The target is a bacterial protein of the nuclear transport factor 2 family. Its site centers on two strands and the loop joining them, with a helix alongside, and our binder is an antibody Fv.

Target sequence: MQPEEIRAIIKQAGDAWVKEDAEAFASLFGQEGEFIVPGNRWVGRDTIRDVAEGFFKSYSNIKVEIKQIIIEGDRAAVEWYWEDREDATNRLNRADDAIVIEFKNDQIVRFREYIDTQTWGG

Starting binder: VH: QVQLVQSGAEVKKPGASVKVSCKASGYTFTDYLIHWVRQAPGQRLEWMGWIDFETGETRYSQKFQDRVTITRDTSTTTAYMELSSLRSEDTAVYYCALFNSSSPTDGLDIWGQGTMVTVSS VL: DIVMTQSPDSLAVSLGERATINCKSSQSLLGGKYGKNNLAWYQQKPGQPPNLLIYWASTRASGVPDRFSGSGSGTDFTLTISSLQAEDVAVYYCHQLSFLPSTFGGGTKVEIK

This is the structural model for those sequences.
């Protein structure tokens, strides 16, 4: 993939979270794509959509600010600032995330988030 | 240390309203939610809503949304829960409870003593 | 609304023996991508408000004796009292605070014998 195509997909991923659009997020993945966070792994576009929909039932006011994108071939590393609000507790969460992404056929095949838990919930 | 002291027991007729107060003592008011939870005799606890004490923002259980109003008075450090159009099934102990969003504790660790509201004809 | 189902409804345990209380949620309580279970356990004695024992499924609240422990993840959670004492006679409730409205289990009454 060209670097500009990779950057566009990464921007679309962030925009999907900000817009609370689970289908937009899931559609960026290949049919057997993996979404990985600490302690959890989900496989497949339908499962990833359901996970994002579930997140939006509990969290709101999502902000994403992409800080850096490092691209090597069909792989990328992304640093972004994340903010959300837990609806049940009104807790404001802020985090600096690192994300390692693998691409194939213009689709995400692996999206692995590393979340700084020391800034989480603070 | 924060303490929550509630107003006294009330007896009401069907169709009336009740307003329960919950006075907080101790400090701080930033990052506090006051939750309202009721418990009918022999029944489970039931969440009614919360208020952010600093901002006045509220959330209500959909079950109660058209009958409950939660407010606060920052000058007296008091939260209020008003339930209207009372029915016999509203007979319960009504609790206020504190959630501190700045604390690592993710639970309701400070509770008022409860206010018994009896709805009878 | 998330349904919280506790079992058993009541439990009789000899002093010094282990008491085990189960709680199931109708949906996973892992808060989406954060991997945290916002599940709490409360003890309630007659005529008293609930008292927080455990939060985040397994974290003991301040001042709670070591004999109380919580475990589980996702939909299945357990409260264990490793050596029941007389003062532990109470009703125990699980509570999810992951989704609005937050919801409580039906309670488990723990008695001696």
């Amino acid at each position: 993939m060209q670097p500009e195509e990779i950057r566009a997909i990464i921007k679309q991923a962030g925009d999907a979270w900000v817009k609370e659009d689970a289908e937009a997020f899931a559609s960026l993945f290949g049919q057997e794509g993996e979404f990985i966070v600490p302690g959890n792994r989900w496989v497949g576009r339908d499962t990833i959509r359901d996970v994002a929909e579930g997140f939006f039932k509990s969290y709101s006011n999502i902000k994403v600010e992409i800080k850096q994108i490092i691209i090597e071939g069909d792989r990328a590393a992304v640093e972004w600032y994340w903010e959300d609000r837990e609806d049940a507790t009104n807790r404001l969460n802020r985090a600096d995330d690192a994300i390692v992404i693998e691409f194939k056929n213009d689709q995400i095949v692996r999206f692995r988030e590393y979340i700084d838990t020391q800034t989480w919930g603070g | 240390q924060v303490q929550l002291v509630q107003s006294g027991a009330e007896v009401k007729k069907p169709g009336a309203s009740v307003k329960v107060s919950c006075k907080a003592s101790g400090y701080t008011f930033t990052d506090y939610l006051i939750h309202w939870v009721r418990q009918a005799p022999g029944q489970r606890l039931e969440w009614m809503g919360w208020i952010d004490f600093e901002t006045g923002e509220t959330r209500y259980s959909q079950k109660f949304q058209d009958r409950v109003t939660i407010t606060r008075d920052t000058s007296t450090t008091t939260a209020y829960m008003e339930l209207s159009s009372l029915r016999s099934e509203d007979t319960a102990v009504y609790y206020c409870a504190l959630f501190n969003s700045s604390s690592p504790t993710d639970g309701l660790d400070i509770w008022g003593q409860g206010t018994m509201v009896t709805v009878s004809s | 609304d998330i349904v919280m189902t506790q079992s058993p409804d009541s439990l009789a345990v000899s002093l010094g023996e282990r008491a085990t209380i189960n709680c199931k949620s109708s949906q996973s309580l892992l808060g989406g991508k954060y991997g945290k279970n916002n599940l709490a356990w409360y003890q309630q004695k007659p005529g008293q408000p609930p008292n927080l024992l455990i939060y985040w499924a397994s974290t003991r609240a301040s001042g709670v004796p070591d004999r109380f422990s919580g475990s589980g993840s996702g939909t299945d959670f357990t409260l264990t009292i490793s050596s029941l004492q007389a003062e532990d006679v109470a009703v125990y409730y699980c509570h999810q605070l992951s989704f609005l409205p937050s919801t409580f289990g039906g309670g488990t009454k723990v008695e001696i014998k």

Nothing here is measured: the structures are computed, and each change in binding is a model's prediction. Numbering is sequential along each chain, and residues belong to the target unless labeled heavy or light.

At the start, the heavy chain grips T89, N90 and R91, while light K33 forms salt bridges with D97 and E113. Each step mutates the template, the best design so far.

## Step 1: Heavy 99, light 32, 98 and 100

Our model estimates that heavy F99W with light G32S, S98G and L100F greatly diminishes binding. In the template, heavy F99 rests against T89 and R91, and light L100 against D87 and A88. Larger rings might crowd this loop, but the variant has no reliable pose to check. We keep the template.

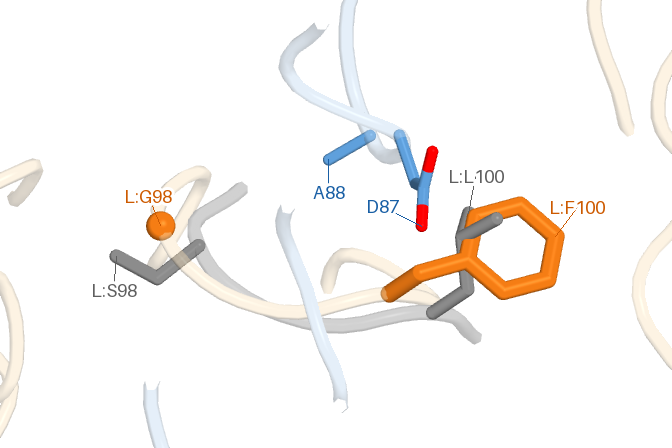
Light L100F and S98G near target D87 and A88, with old side chains gray, new ones orange and target residues blue. Dashes in these pictures mark polar contacts in a single prediction; only those that persist from model to model count as bonds in the text.

## Step 2: Light 31 and 100

After light G31P and L100H, predicted affinity falls. The proline settles against S58 and Y59, but the histidine gives up A88. Heavy D52 also loses its hydrogen bond to N90, and heavy E57 its salt bridge to R85. These losses may outweigh the new packing, and the template stays.

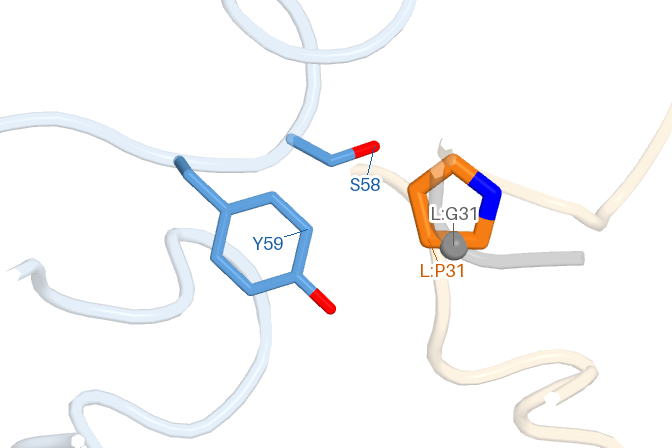
Light G31P beside target S58 and Y59.

## Step 3: Heavy 57, 101 and 103, light 97

Heavy E57L, S101Y and S103R with light L97I make the modeled interaction neither stronger nor weaker. Heavy 101 and 103 still bond to R91 through their backbones, which any of these side chains can supply. The tyrosine adds packing on N90, perhaps offsetting the lost R85 salt bridge and looser contact at light 97. Nothing carries forward.

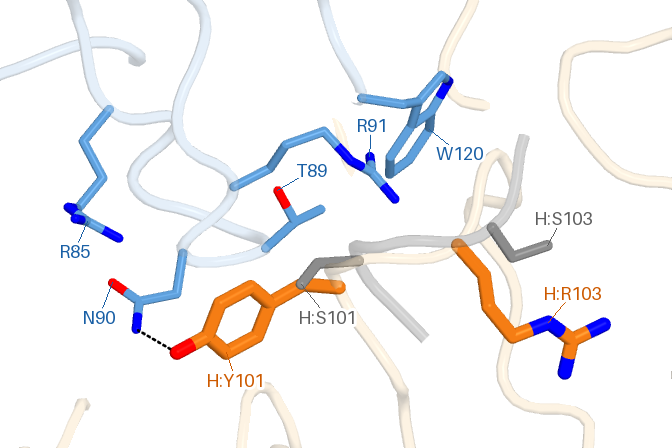
Heavy S101Y and S103R with target R85, T89, N90, R91 and W120.

## Step 4: Heavy 33, light 36

With heavy L33F and light K36I, the predicted interaction suffers badly, and no trustworthy pose emerges. Light K36 has no consistent target contact, whereas heavy L33 sits against T89 and N90, where a ring may not fit. We discard both mutations.

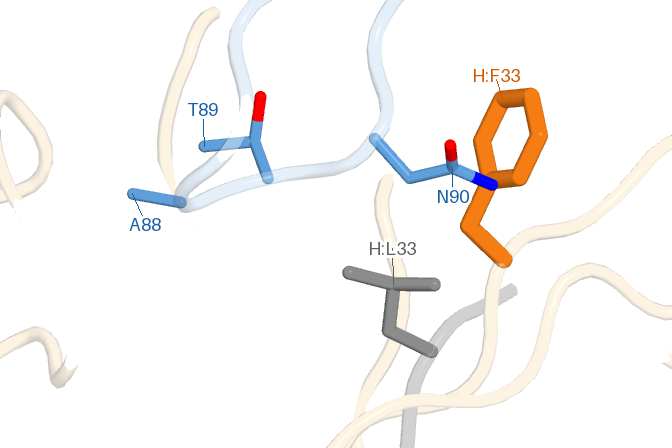
Heavy L33F near target A88, T89 and N90.

## Step 5: Light 38 and 98

Computed binding by the light N38Y and S98M variant surpasses the template's. Where the short asparagine only grazes T89, tyrosine reaches Y59, E86 and W120, hydrogen bonding to the first two. Methionine trades a backbone hydrogen bond for packing on S58. The tyrosine's reach is a plausible explanation, though the mutations come together. Both enter the template.

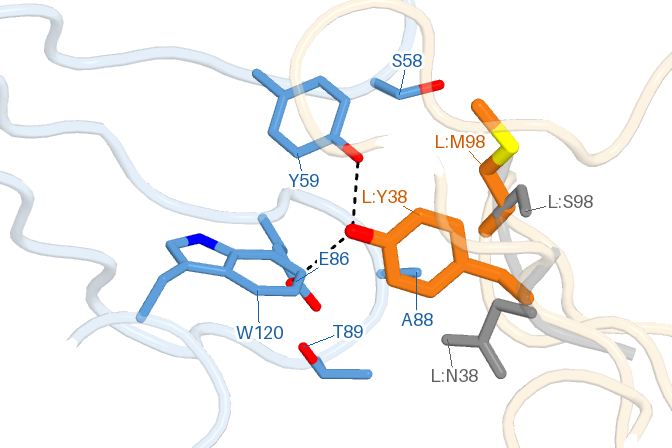
Light N38Y and S98M among target S58, Y59, E86, A88, T89 and W120.

## Step 6: Heavy 57, light 32, 34 and 100

Heavy E57S with light G32N, Y34L and L100E is predicted to hinder binding severely. The set removes light Y34's hydrogen bonds to W82 and D84 and puts an acid where light L100 meets the acidic D87. Without a dependable pose, the cause remains open. The template stands.

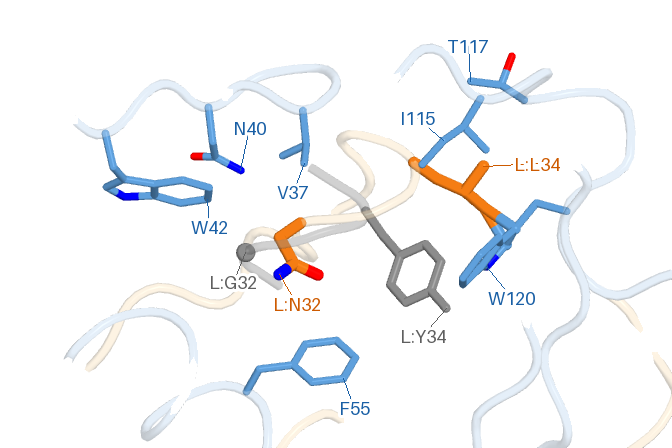
Light Y34L and G32N with target V37, N40, W42, F55, I115, T117 and W120.

## Step 7: Heavy 103 and 106, light 34 and 100

The model estimates that heavy S103T and D106Y with light Y34L and L100F sharply diminish binding. Tyrosine cannot replace heavy D106's salt bridge to R91, which may matter, but the pose is too uncertain to single out a mutation. We keep none.

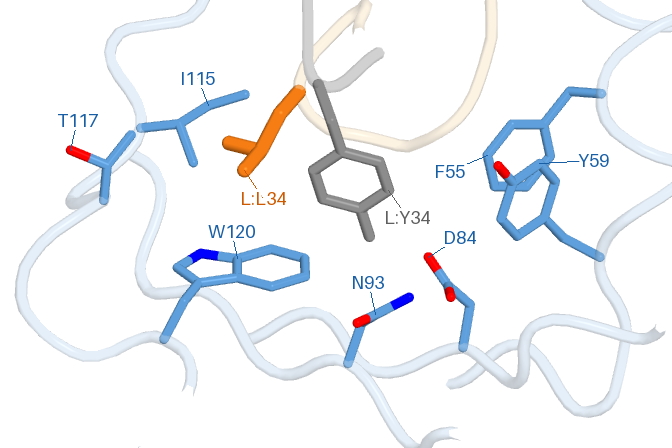
Light Y34L among target F55, Y59, D84, N93, I115, T117 and W120.

## Step 8: Heavy 33 and 105

After heavy L33S and T105L, the binder shows a predicted gain in affinity. Serine swaps leucine's packing for a hydrogen bond to N90, and nearby heavy H35 and W50 gain bonds to the backbones of T89 and D87. Heavy 105 loses its backbone bond to R91. A smaller residue at heavy 33 may let the target loop seat more closely. This becomes the template.

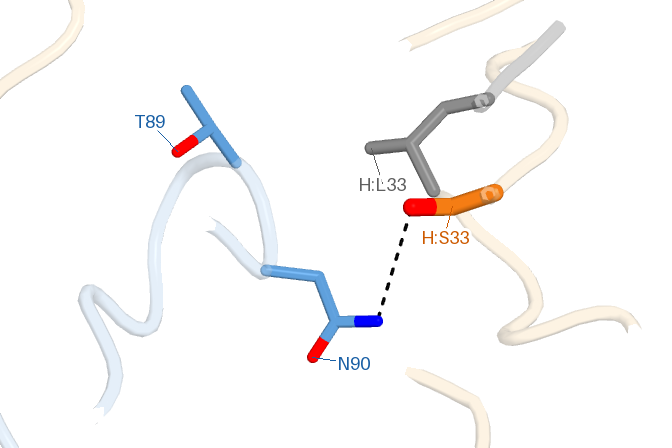
Heavy L33S beside target T89 and N90.

## Step 9: Heavy 33, 99, 101 and 103

Relative to the template, heavy S33G, F99Y, S101D and S103T make the computed interaction weaker. Glycine has no hydroxyl to offer N90, tyrosine keeps T89 but loses R91, and aspartate drops heavy 101's bonds to N90 and L92. The grip on this stretch appears to loosen, so we keep the template.

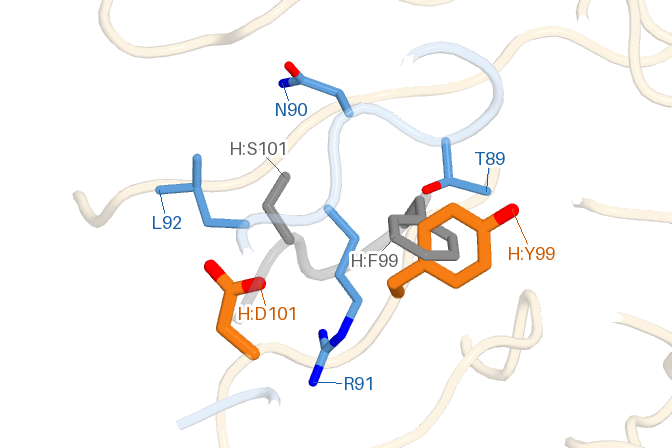
Heavy F99Y and S101D with target T89, N90, R91 and L92.

## Step 10: Heavy 104, light 30

With heavy P104N and light L30F, the modeled interaction is essentially unaffected. Heavy 104 only skims the target either way. The phenylalanine adds packing on N40, while heavy W50 loses its bond to A88's backbone, possibly an even trade. The template is unchanged.

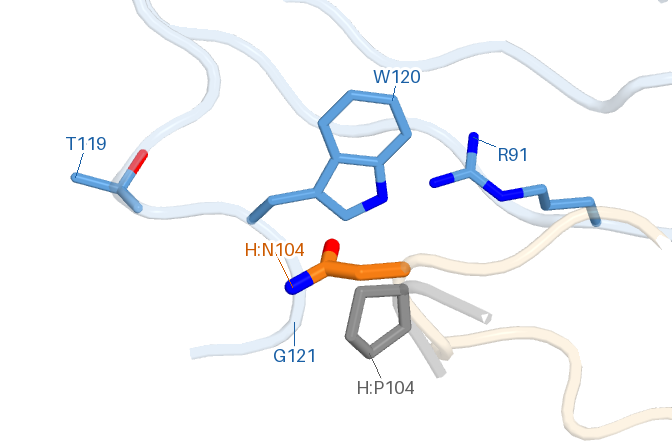
Heavy P104N near target R91, T119, W120 and G121.

## Step 11: Heavy 99, light 34

Predicted binding by the heavy F99L and light Y34F variant resembles the template's. Leucine covers T89 and R91 as phenylalanine does. Without its hydroxyl, light 34 loses the bonds to W82 and D84 but packs against N93, A95, I115 and T117, suggesting those bonds are dispensable here. Neither mutation is retained.

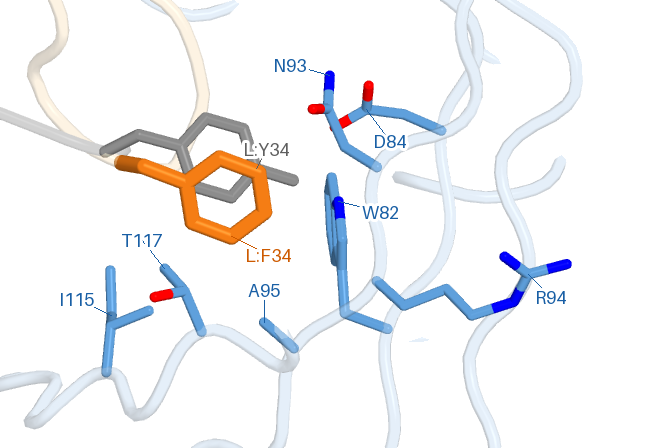
Light Y34F with target W82, D84, N93, R94, A95, I115 and T117.

## Step 12: Heavy 99, light 31, 34 and 100

Heavy F99M with light G31A, Y34N and L100D hinders binding in the model. The methionine, alanine and aspartate keep their predecessors' contacts, but the small, polar asparagine holds only W120. Neighboring light K33 also loses D97 and I115, so a poorer fit of this light loop may be responsible. The template stays.

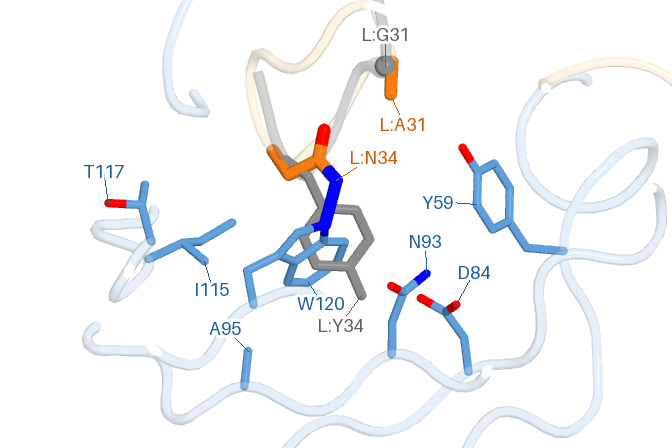
Light Y34N and G31A with target Y59, D84, N93, A95, I115, T117 and W120.

## Step 13: Heavy 99, 101 and 104, light 34

Our model estimates that heavy F99I, S101T and P104D with light Y34L boost binding. Isoleucine preserves packing on T89 and R91. Threonine keeps the backbone bond to L92 and packs on N90 and R91, while aspartate reaches G121. Leucine retains just N93 and T117, and heavy S33 switches its bond from N90 to T89's backbone.

Closer heavy-chain packing may explain the gain. Light Y34L also appears in steps 6 and 7, so its context evidently matters. All four mutations enter the template.

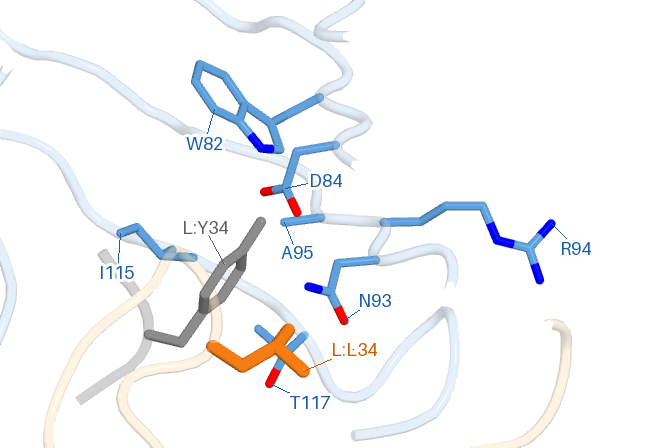
Light Y34L with target W82, D84, N93, R94, A95, I115 and T117.

## Step 14: Heavy 103, light 32, 34 and 56

After heavy S103D with light G32D, L34K and W56F, expected affinity drops. The lysine leaves N93 and T117 for a salt bridge to D84 and packing on F55, Y59 and W120, and light D32 reaches N40 and W42. However, light K33 loses D97 and heavy I99 loses R91. The new contacts seem to come at the expense of established ones, and we keep the template.

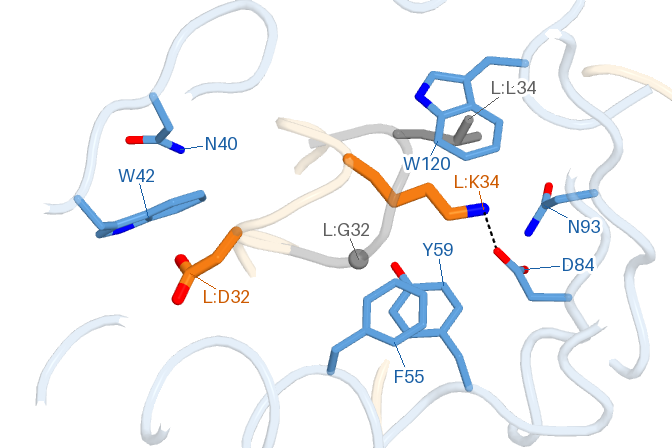
Light L34K and G32D with target N40, W42, F55, Y59, D84, N93 and W120, the old binder overlaid on the new pose.

## Step 15: Heavy 52 and 100

Heavy D52T and N100W leave the predicted interaction about as strong as before. Threonine loses the hydrogen bond to N90, heavy E57 loses its R85 salt bridge, and tryptophan, like asparagine, merely brushes R91. The contacts do not clearly explain the tie, and the template stays.

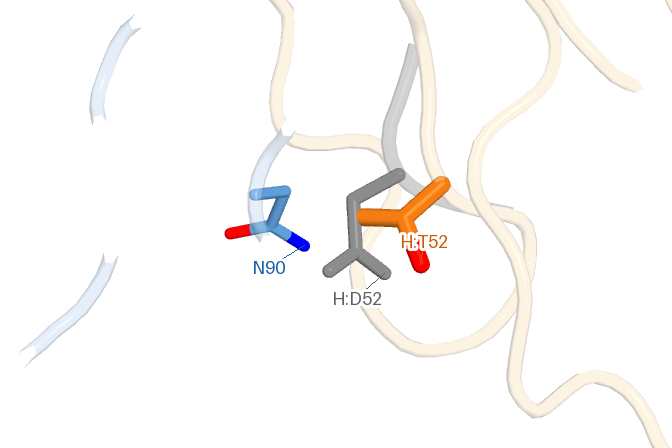
Heavy D52T beside target N90.

## The resulting design

The best design is that of step 13, with a confidently modeled interface and far better predicted binding than the start. It carries heavy L33S, F99I, S101T, P104D and T105L, plus light Y34L, N38Y and S98M.

Final binder: VH: QVQLVQSGAEVKKPGASVKVSCKASGYTFTDYSIHWVRQAPGQRLEWMGWIDFETGETRYSQKFQDRVTITRDTSTTTAYMELSSLRSEDTAVYYCALINTSSDLDGLDIWGQGTMVTVSS VL: DIVMTQSPDSLAVSLGERATINCKSSQSLLGGKLGKNYLAWYQQKPGQPPNLLIYWASTRASGVPDRFSGSGSGTDFTLTISSLQAEDVAVYYCHQLMFLPSTFGGGTKVEIK

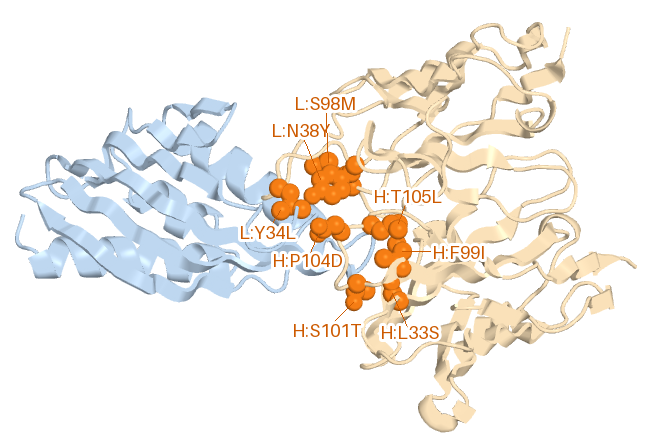
The final complex, target pale blue and binder pale orange, with side chains that differ from the start as orange spheres.

## What this target wants

Every step combines mutations, so single-position preferences are inferences. The predictions favor a close hold on D87 through L92: a small hydrogen-bonding residue at heavy 33, a hydrophobic one at heavy 99, and heavy H35 and W50 bracing the loop. Heavy T101 and S103 supply backbone bonds, and the acidic heavy D106 pairs with R91.

On the light chain, they favor a positive charge at 33 for D97 and E113, tyrosine at 38 reaching E86, and leucine at 100 against D87 and A88. Light 34 accepts an aromatic or, in a suitable context, leucine.

They argue against bulky rings or glycine at heavy 33, tryptophan or tyrosine at heavy 99, and asparagine or lysine at light 34. Replacing light L100 or losing light K33's bridge to D97 also warrants caution, since each occurs only in variants predicted to bind more weakly.